# Swapping residues in an antibody Fv against a Sphingomonadales phosphatase

The target was a phosphotyrosine protein phosphatase from Sphingomonadales, possibly a single domain of it. All structures and outcomes here were computed, and none was confirmed by experiment.

Target sequence: MKKVLFVCSQNRLRSPTAEQIFADHPGIEVSSAGTNADADNPLTPELVRWADMIFVMERTHREKLQRRFRGDLKSARIICLSIPDDYAFMDDGLVRLLRAKVGPHLPWKQPYQVVSGFSLATAPSPPHIRA

Starting Fv: VH: DVQLQESGPSLVKPSQTLSLTCSVTGDSITSNFWSWIRKFPGNRLEYMGYVYSINGAEYNPSLKSRISITRDTSKNQYYLDLNSVTTEDTATYYCANVSLYYWGQGTLVTVSA VL: DIVLTQSPATLSVTPGNSVSLSCRASQSVRKFLHWYQQKSHESPRLLIKASNTLMSGIPSRFSGSGSGTDFTLSINSVETEDFGMYFCQQGQTKLFTFGGGTKLEIK

Co-folded model of the target and the binder:
């Protein structure tokens, strides 16, 4: 189970949208936080140590994370999405952008692939082309 | 085209649970996030909450723990359950997607003895 | 909670004239203020999102402006089909809130 943390400044718009988009994504556990002390869920050493991957919305978020939590980051990957603070919560454009920029970094379809791939390449009978 | 349609009782007695269904056509229930909004007599609108995952929903704090919004992917529907209703819950109830672009037609629910 | 105050509550206008509807927020919502129209016996319709972005299919006589706490919906040359209720809604927080509405009616 890969632990994924989404980070913006206030944890009100961008990072919570990301958390909810990927809540059902297989193989990951998601959370979100903000870099500012008055964020809805402020970053803590515990959250940073929990994460295997950290997606930040802007370069300044990465800089704050690296400066304040250096000892807590361990080997976590930090990826900057370059998504400006231009979107309301759950804005359709923000949702599309987050799916496009985050999706390629996530584990994909592992539990899904097992079943279908067999049938087409193999046998007939019912299943198909086999015996 | 996405279409939403509310269904459920038009009359509920005080202290009972108000249960409504929103049927979604033209899109999969998993392609969007889904809300309930109500409009009281006097034209005041209240955002009640939305469902975003199998076990995930967000609710208006004023409704505290008496609200539940859930979904059923096999039926392409999502639901509102509002417990312990009073006459103050009399309103027209709308389903909508989370960004409030697609709306159902609304259903009037009266809470009365 | 962010309170949105719409004024006036009722606005009477002769078709062909122009009007402006006000929405004032209790704290900054930046540009994340949306406008809806609701005609009798219809559901709300999103007209303008994010202060000034006109939605597809909405006539160009509608426009929006403002940021922070003060927002305006303008209708140039009101047509008879424009009469009904108008609501603002803020999307700055997860708890979306609406204004009390302005009723646009024929003079």
């Amino acid at each position: 189970m890969k632990k994924v943390l989404f980070v913006c400044s206030q944890n009100r718009l961008r990072s919570p949208t990301a958390e909810q988009i990927f809540a059902d994504h297989p193989g990951i556990e998601v959370s979100s936080a903000g870099t500012n002390a008055d964020a809805d869920n402020p970053l803590t050493p515990e959250l940073v140590r929990w994460a295997d991957m950290i997606f930040v919305m802007e370069r300044t978020h990465r800089e704050k994370l690296q400066r304040r939590f250096r000892g807590d980051l361990k080997s976590a990957r930090i990826i900057c999405l370059s998504i400006p603070d231009d979107y309301a919560f759950m804005d359709d454009g923000l949702v599309r952008l987050l799916r496009a920029k985050v999706g390629p970094h996530l584990p994909w379809k592992q539990p899904y692939q097992v079943v279908s791939g067999f049938s087409l390449a193999t046998a007939p009978s019912p299943p198909h082309i086999r015996a | 085209d996405v279409q939403l349609q509310e269904s459920g009782p038009s009359l509920v007695k005080p202290s009972q649970t108000l249960s409504l269904t929103c049927s979604v056509t033209g899109d999969s229930i998993t392609s969007n996030f889904w809300s309930w909004i109500r409009k009281f007599p006097g034209n005041r609108l209240e955002y009640m909450g939305y469902v975003y995952s199998i076990n995930g929903a967000e609710y208006n704090p004023s409704l505290k723990s008496r609200i539940s919004i859930t979904r059923d992917t096999s039926k392409n529907q999502y639901y509102l359950d509002l417990n312990s209703v009073t006459t103050e819950d009399t309103a027209t109830y709308y389903c909508a997607n989370v960004s409030l672009y697609y709306w159902g037609q609304g259903t009037l629910v009266t809470v009365s003895a | 909670d962010i309170v949105l105050t719409q004024s006036p509550a009722t606005l009477s206008v002769t078709p062909g004239n122009s009007v402006s509807l006000s929405c004032r927020a209790s704290q900054s919502v930046r540009k994340f203020l949306h406008w809806y129209q609701q005609k009798s016996h219809e559901s709300p319709r999103l007209l303008i999102k994010a202060s000034n972005t006109l939605m597809s299919g909405i006539p160009s006589r509608f426009s929006g402006s403002g940021s922070g706490t003060d927002f305006t919906l303008s209708i140039n040359s009101v047509e008879t089909e424009d009469f009904g209720m108008y609501f603002c809604q803020q999307g700055q927080t997860k708890l979306f809130t609406f204004g009390g509405g302005t009723k646009l009616e024929i003079k």

Numbering runs sequentially along each chain. Binder residues are marked HC (heavy chain) or LC (light chain), and unmarked residues belong to the target.

The starting Fv sat across a target loop spanning D85 to D91 and a neighboring helix bearing Q20 and I21. HC Y50, LC K94 and LC F96 gathered around F89, while HC F33 and HC V98 lay against M90. Salt bridges joined HC R71 to D24, LC R30 to D85 and LC K49 to D91. Each step was compared with the working design, the best one up to that point.

## 1. HC S to G at position 99

This CDR-H3 swap left predicted affinity about level, and it was not kept. Glycine gave up the serine's hydrogen bond to D92, and HC F33 stopped packing on Q20. Neither contact seemed to contribute much.

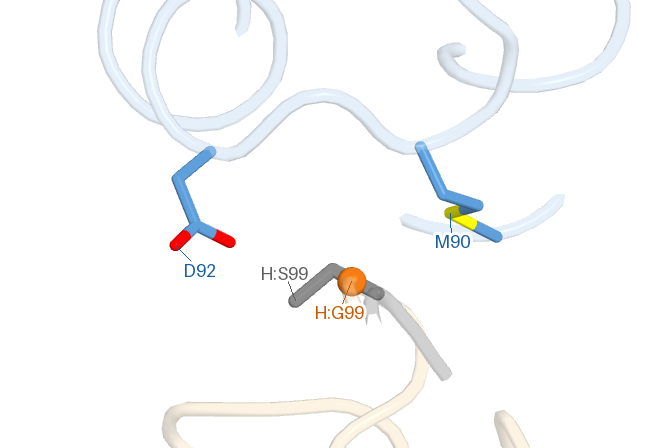
HC S to G at position 99 near target M90 and D92, with the old side chain gray, the new one orange and target residues blue. Only one of the repeated predictions is pictured each time, with dashes for its possible hydrogen bonds; the text counts only contacts that most of the models share.

## 2. HC S to N at position 31

With asparagine in CDR-H1, the design ranked about the same, so serine stayed. Serine had only grazed R99, whereas the new residue made a backbone hydrogen bond to it. An extra bond may gain little when it merely replaces one to water.

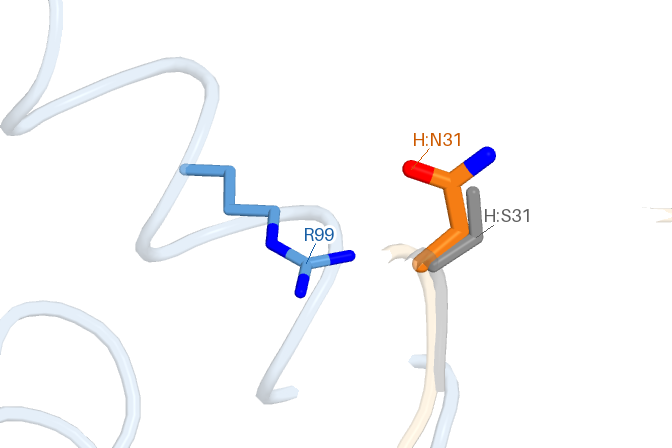
HC S to N at position 31 beside target R99, with the old binder laid onto the new pose.

## 3. HC F to D at position 33

Predicted affinity fell sharply with this CDR-H1 swap, which was discarded. Phenylalanine had rested on Q20, I21 and M90, but the aspartate variant could not be placed reliably. Burying a charge against the greasy I21 and M90 would probably be costly.

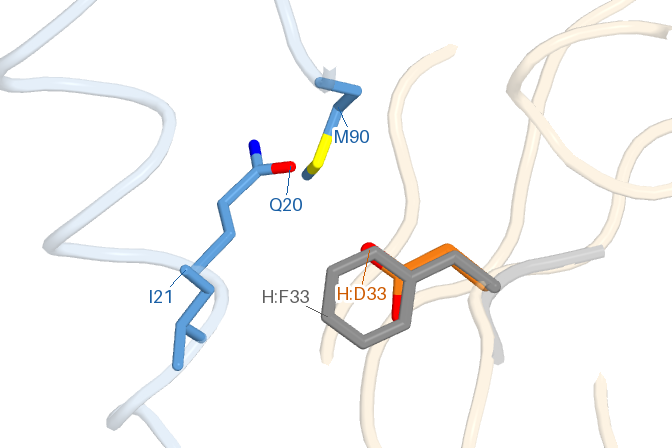
HC F to D at position 33 with target Q20, I21 and M90, the variant laid onto the earlier design's pose.

## 4. HC E to L at position 58

The modelled interface held steady after this CDR-H2 swap, and the working design was unchanged. Glutamate had hydrogen-bonded to Q20, which leucine only brushed. HC Y50 gained packing on M90 while HC F33 lost it on Q20. The glutamate's bond appeared dispensable.

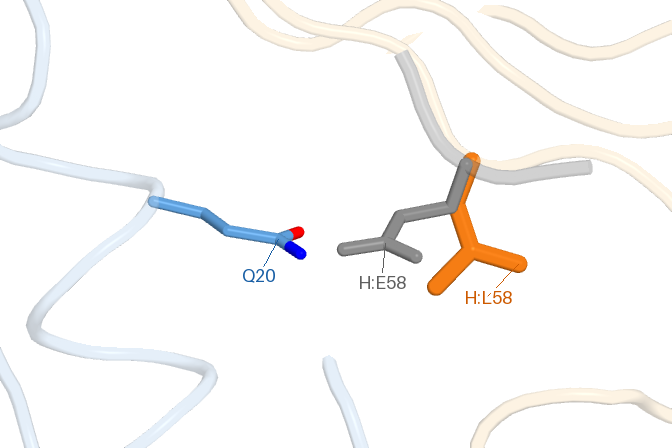
HC E to L at position 58 beside target Q20.

## 5. LC V to I at position 29

This CDR-L1 variant ranked higher and became the working design. Neither valine nor isoleucine touched the target consistently. Elsewhere, HC Y50 picked up M90 and LC K94 let go of P16. The larger side chain may have adjusted the loop from within, but the contacts did not explain the gain.

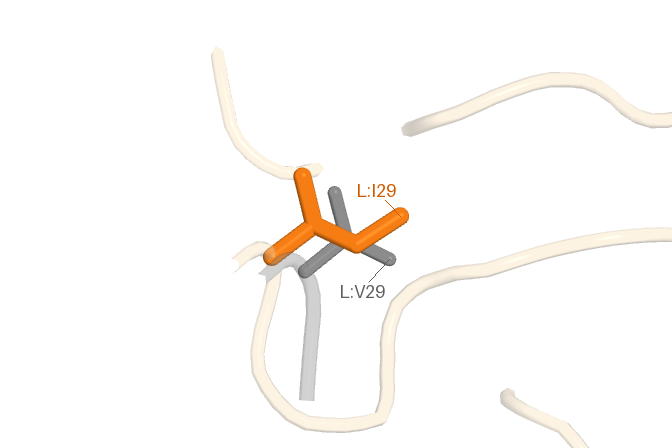
LC V to I at position 29, with no target residue close enough to be drawn.

## 6. LC K to L at position 94

The modelled interface deteriorated greatly with leucine in CDR-L3, so lysine stayed. Lysine had packed on F89, and the variant had no trustworthy pose. Although leucine might seem a natural partner for an aromatic ring, lysine's longer, flexible chain and charged tip may have suited this spot better.

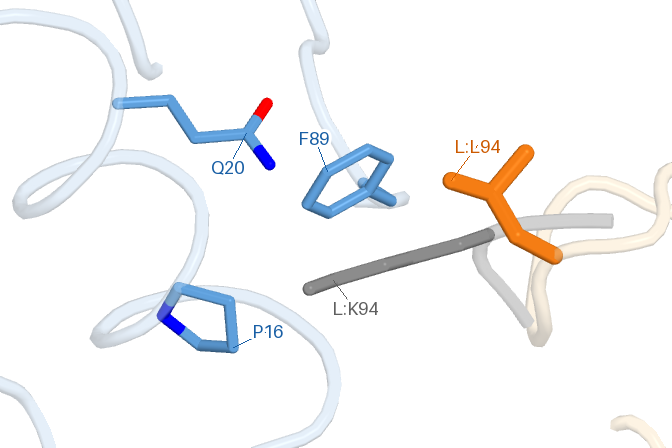
LC K to L at position 94 with target P16, Q20 and F89, the variant laid onto the earlier design's pose.

## 7. HC Y to D at position 52

This CDR-H2 variant ranked far lower and was dropped. Tyrosine had covered Q20 and A23, while aspartate left the binding mode uncertain. A short, charged side chain presumably could not replace the ring's broad surface.

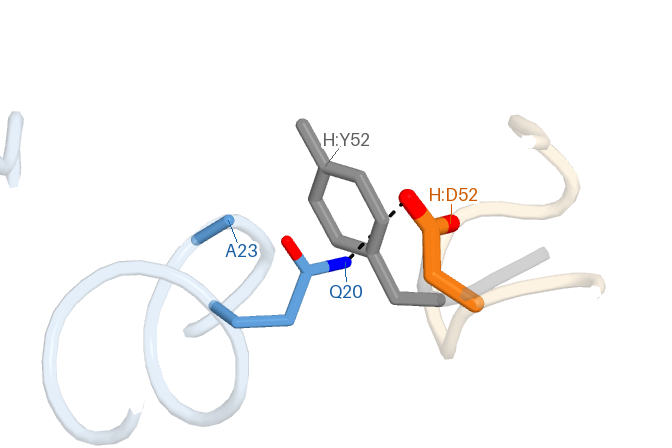
HC Y to D at position 52 near target Q20 and A23.

## 8. HC F to L at position 33

Predicted affinity rose, and leucine joined the working design. It kept the packing on I21 and M90, though not on Q20. LC R30 gained a hydrogen bond to the backbone of D85, while HC S31 lost a backbone bond to R99 and HC Y50 left M90. Together with step 3, this suggested a site that needed hydrophobic character but no ring.

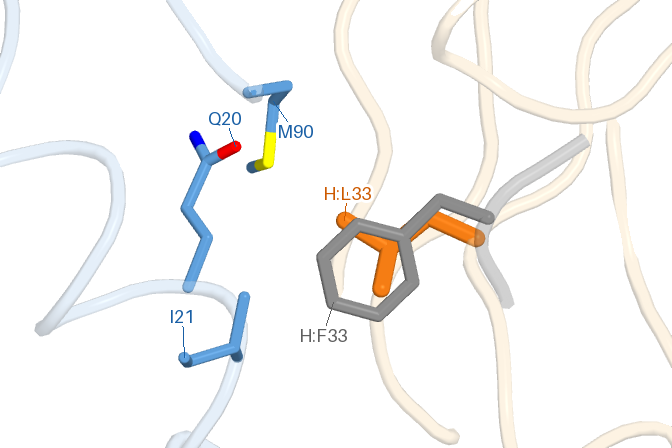
HC F to L at position 33 among target Q20, I21 and M90.

## 9. HC V to F at position 98

Phenylalanine in CDR-H3 sent predicted affinity steeply down and was not kept. It reached F89 as well as valine's partner, M90. However, the backbone hydrogen bond between LC G91 and F89 disappeared, along with the bond from HC S99 to D92 and the packing of LC F32 on D86. The ring probably pushed the target loop out of its seat.

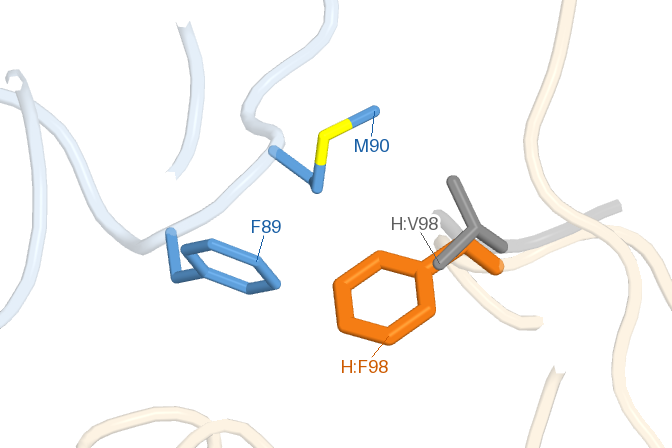
HC V to F at position 98 beside target F89 and M90.

## 10. HC S to Y at position 31

Tyrosine left the ranking essentially unchanged and was not carried forward. Like asparagine, it turned a glancing contact with R99 into a backbone hydrogen bond, again without evident benefit.

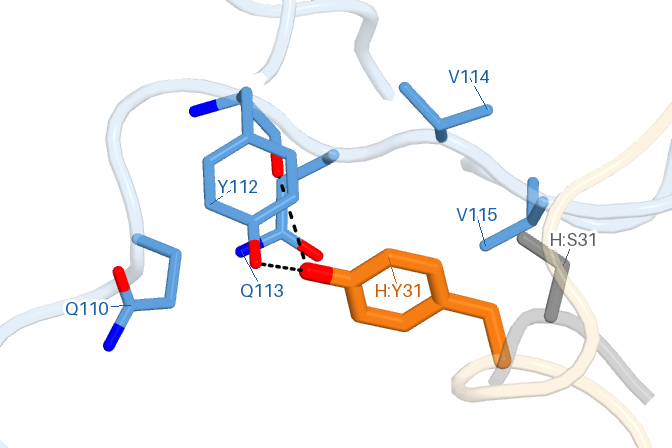
HC S to Y at position 31 with target Q110 and Y112 through V115, the old binder laid onto the new pose.

## 11. HC E to K at position 58

The modelled interface deteriorated with this charge reversal, so glutamate remained. Lysine only skimmed Q20, losing the hydrogen bond. LC K94 gained packing on R12 and P16 and a bond to the backbone of N11, while LC R30 lost its bond to the backbone of D85. Since leucine had been tolerated in step 4, the positive charge was a likelier cause than the missing Q20 bond.

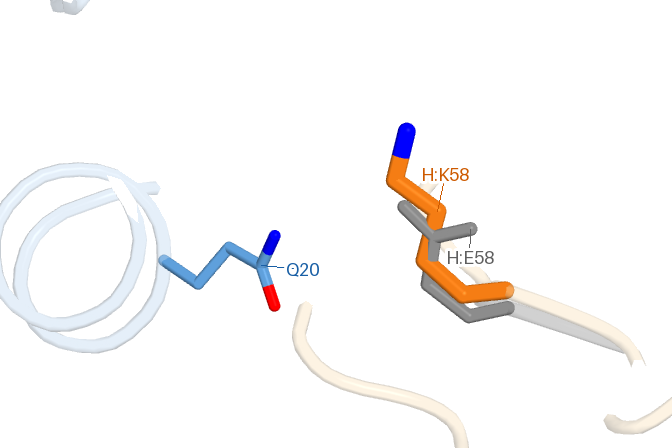
HC E to K at position 58 beside target Q20.

## 12. LC K to L at position 94

On the newer working design, this swap ranked far lower and was again set aside. Leucine did pack on F89, as lysine had. Yet hydrogen bonds vanished between LC G91 and F89, LC R30 and the D85 backbone, and HC E58 and Q20. Lysine may therefore have helped align the surrounding interface.

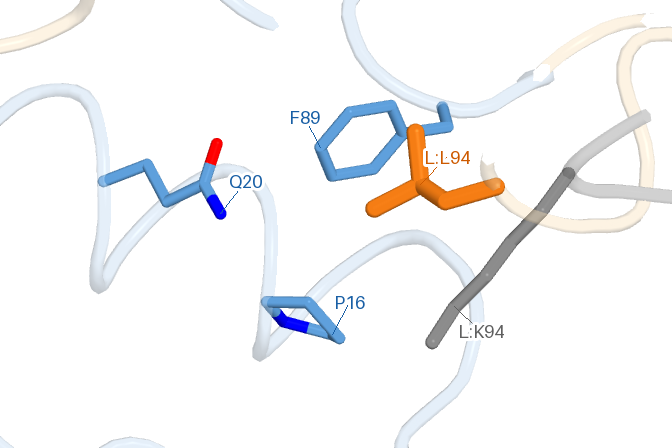
LC K to L at position 94 near target P16, Q20 and F89.

## 13. HC S to H at position 53

Predicted affinity fell a long way with this CDR-H2 swap, and serine was retained. Serine had hardly met A23 and D24, whereas histidine packed on both and hydrogen-bonded to the A23 backbone. In exchange, HC I54 lost its backbone bond to D24, HC E58 its bond to Q20, and LC R30 its bond to the D85 backbone. The added bulk seemed to displace established contacts.

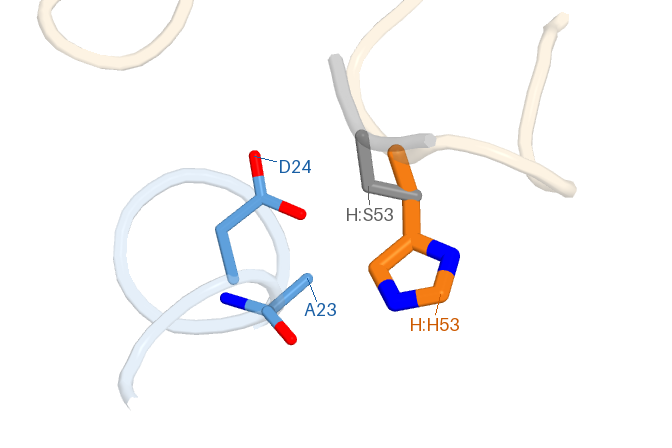
HC S to H at position 53 beside target A23 and D24.

## 14. HC S to P at position 31

The modelled interface improved, and proline entered the working design. It made no lasting target contact, where serine had grazed R99. Nearby HC I29, however, now packed on D92, V95 and R96, while HC E58 lost its bond to Q20. Proline restricts the backbone and may have shaped CDR-H1 to face this helix, a gain that asparagine and tyrosine had not delivered.

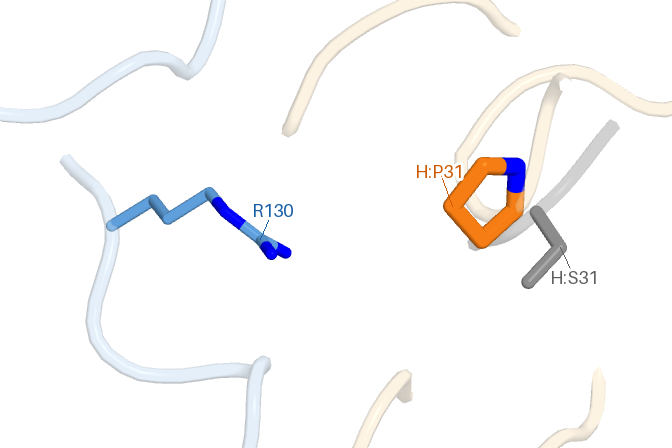
HC S to P at position 31 with target R130.

## 15. HC Y to V at position 52

With valine, the design ranked much lower, so tyrosine stayed. Valine still touched Q20 but no longer reached A23. HC Y50 lost both its packing and its hydrogen bond with Q20, and LC R30 lost its bond to the D85 backbone. As in step 7, a small replacement seemed unable to do the ring's job.

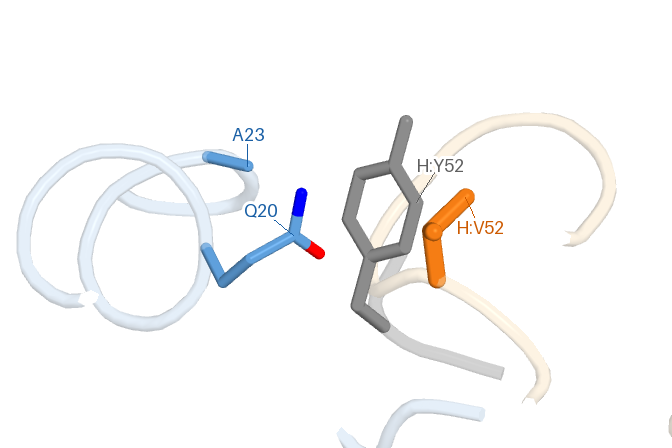
HC Y to V at position 52 near target Q20 and A23.

## The final design and what the target wants

The best design carried LC V to I at position 29, HC F to L at position 33 and HC S to P at position 31. It ranked far higher than the start, with a confidently predicted interface.

Final Fv: VH: DVQLQESGPSLVKPSQTLSLTCSVTGDSITPNLWSWIRKFPGNRLEYMGYVYSINGAEYNPSLKSRISITRDTSKNQYYLDLNSVTTEDTATYYCANVSLYYWGQGTLVTVSA VL: DIVLTQSPATLSVTPGNSVSLSCRASQSIRKFLHWYQQKSHESPRLLIKASNTLMSGIPSRFSGSGSGTDFTLSINSVETEDFGMYFCQQGQTKLFTFGGGTKLEIK

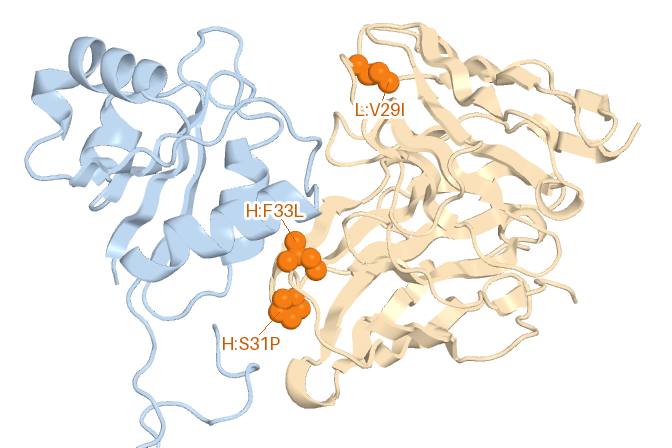
The whole final complex, with the target pale blue, the binder pale orange and side chains that differ from the start as orange spheres.

The predictions favored a close fit around target F89 and M90: lysine at LC 94, compact valine at HC 98, and an intact backbone bond from LC G91 to F89. Along the Q20 helix, they favored leucine at HC 33 against I21 and M90, tyrosine at HC 52, and a small residue at HC 53. Proline at HC 31 and isoleucine at LC 29 appeared to help indirectly. HC Y50, LC F32, LC F96 and the basic residues facing D24, D85 and D91 also carried the final interface, though no swap tested them.

The predictions argued against aspartate at HC 33 or 52, valine at HC 52, lysine at HC 58, leucine at LC 94, and bulky rings at HC 53 or 98. Above all, they disfavored new contacts that came at the expense of the existing fit.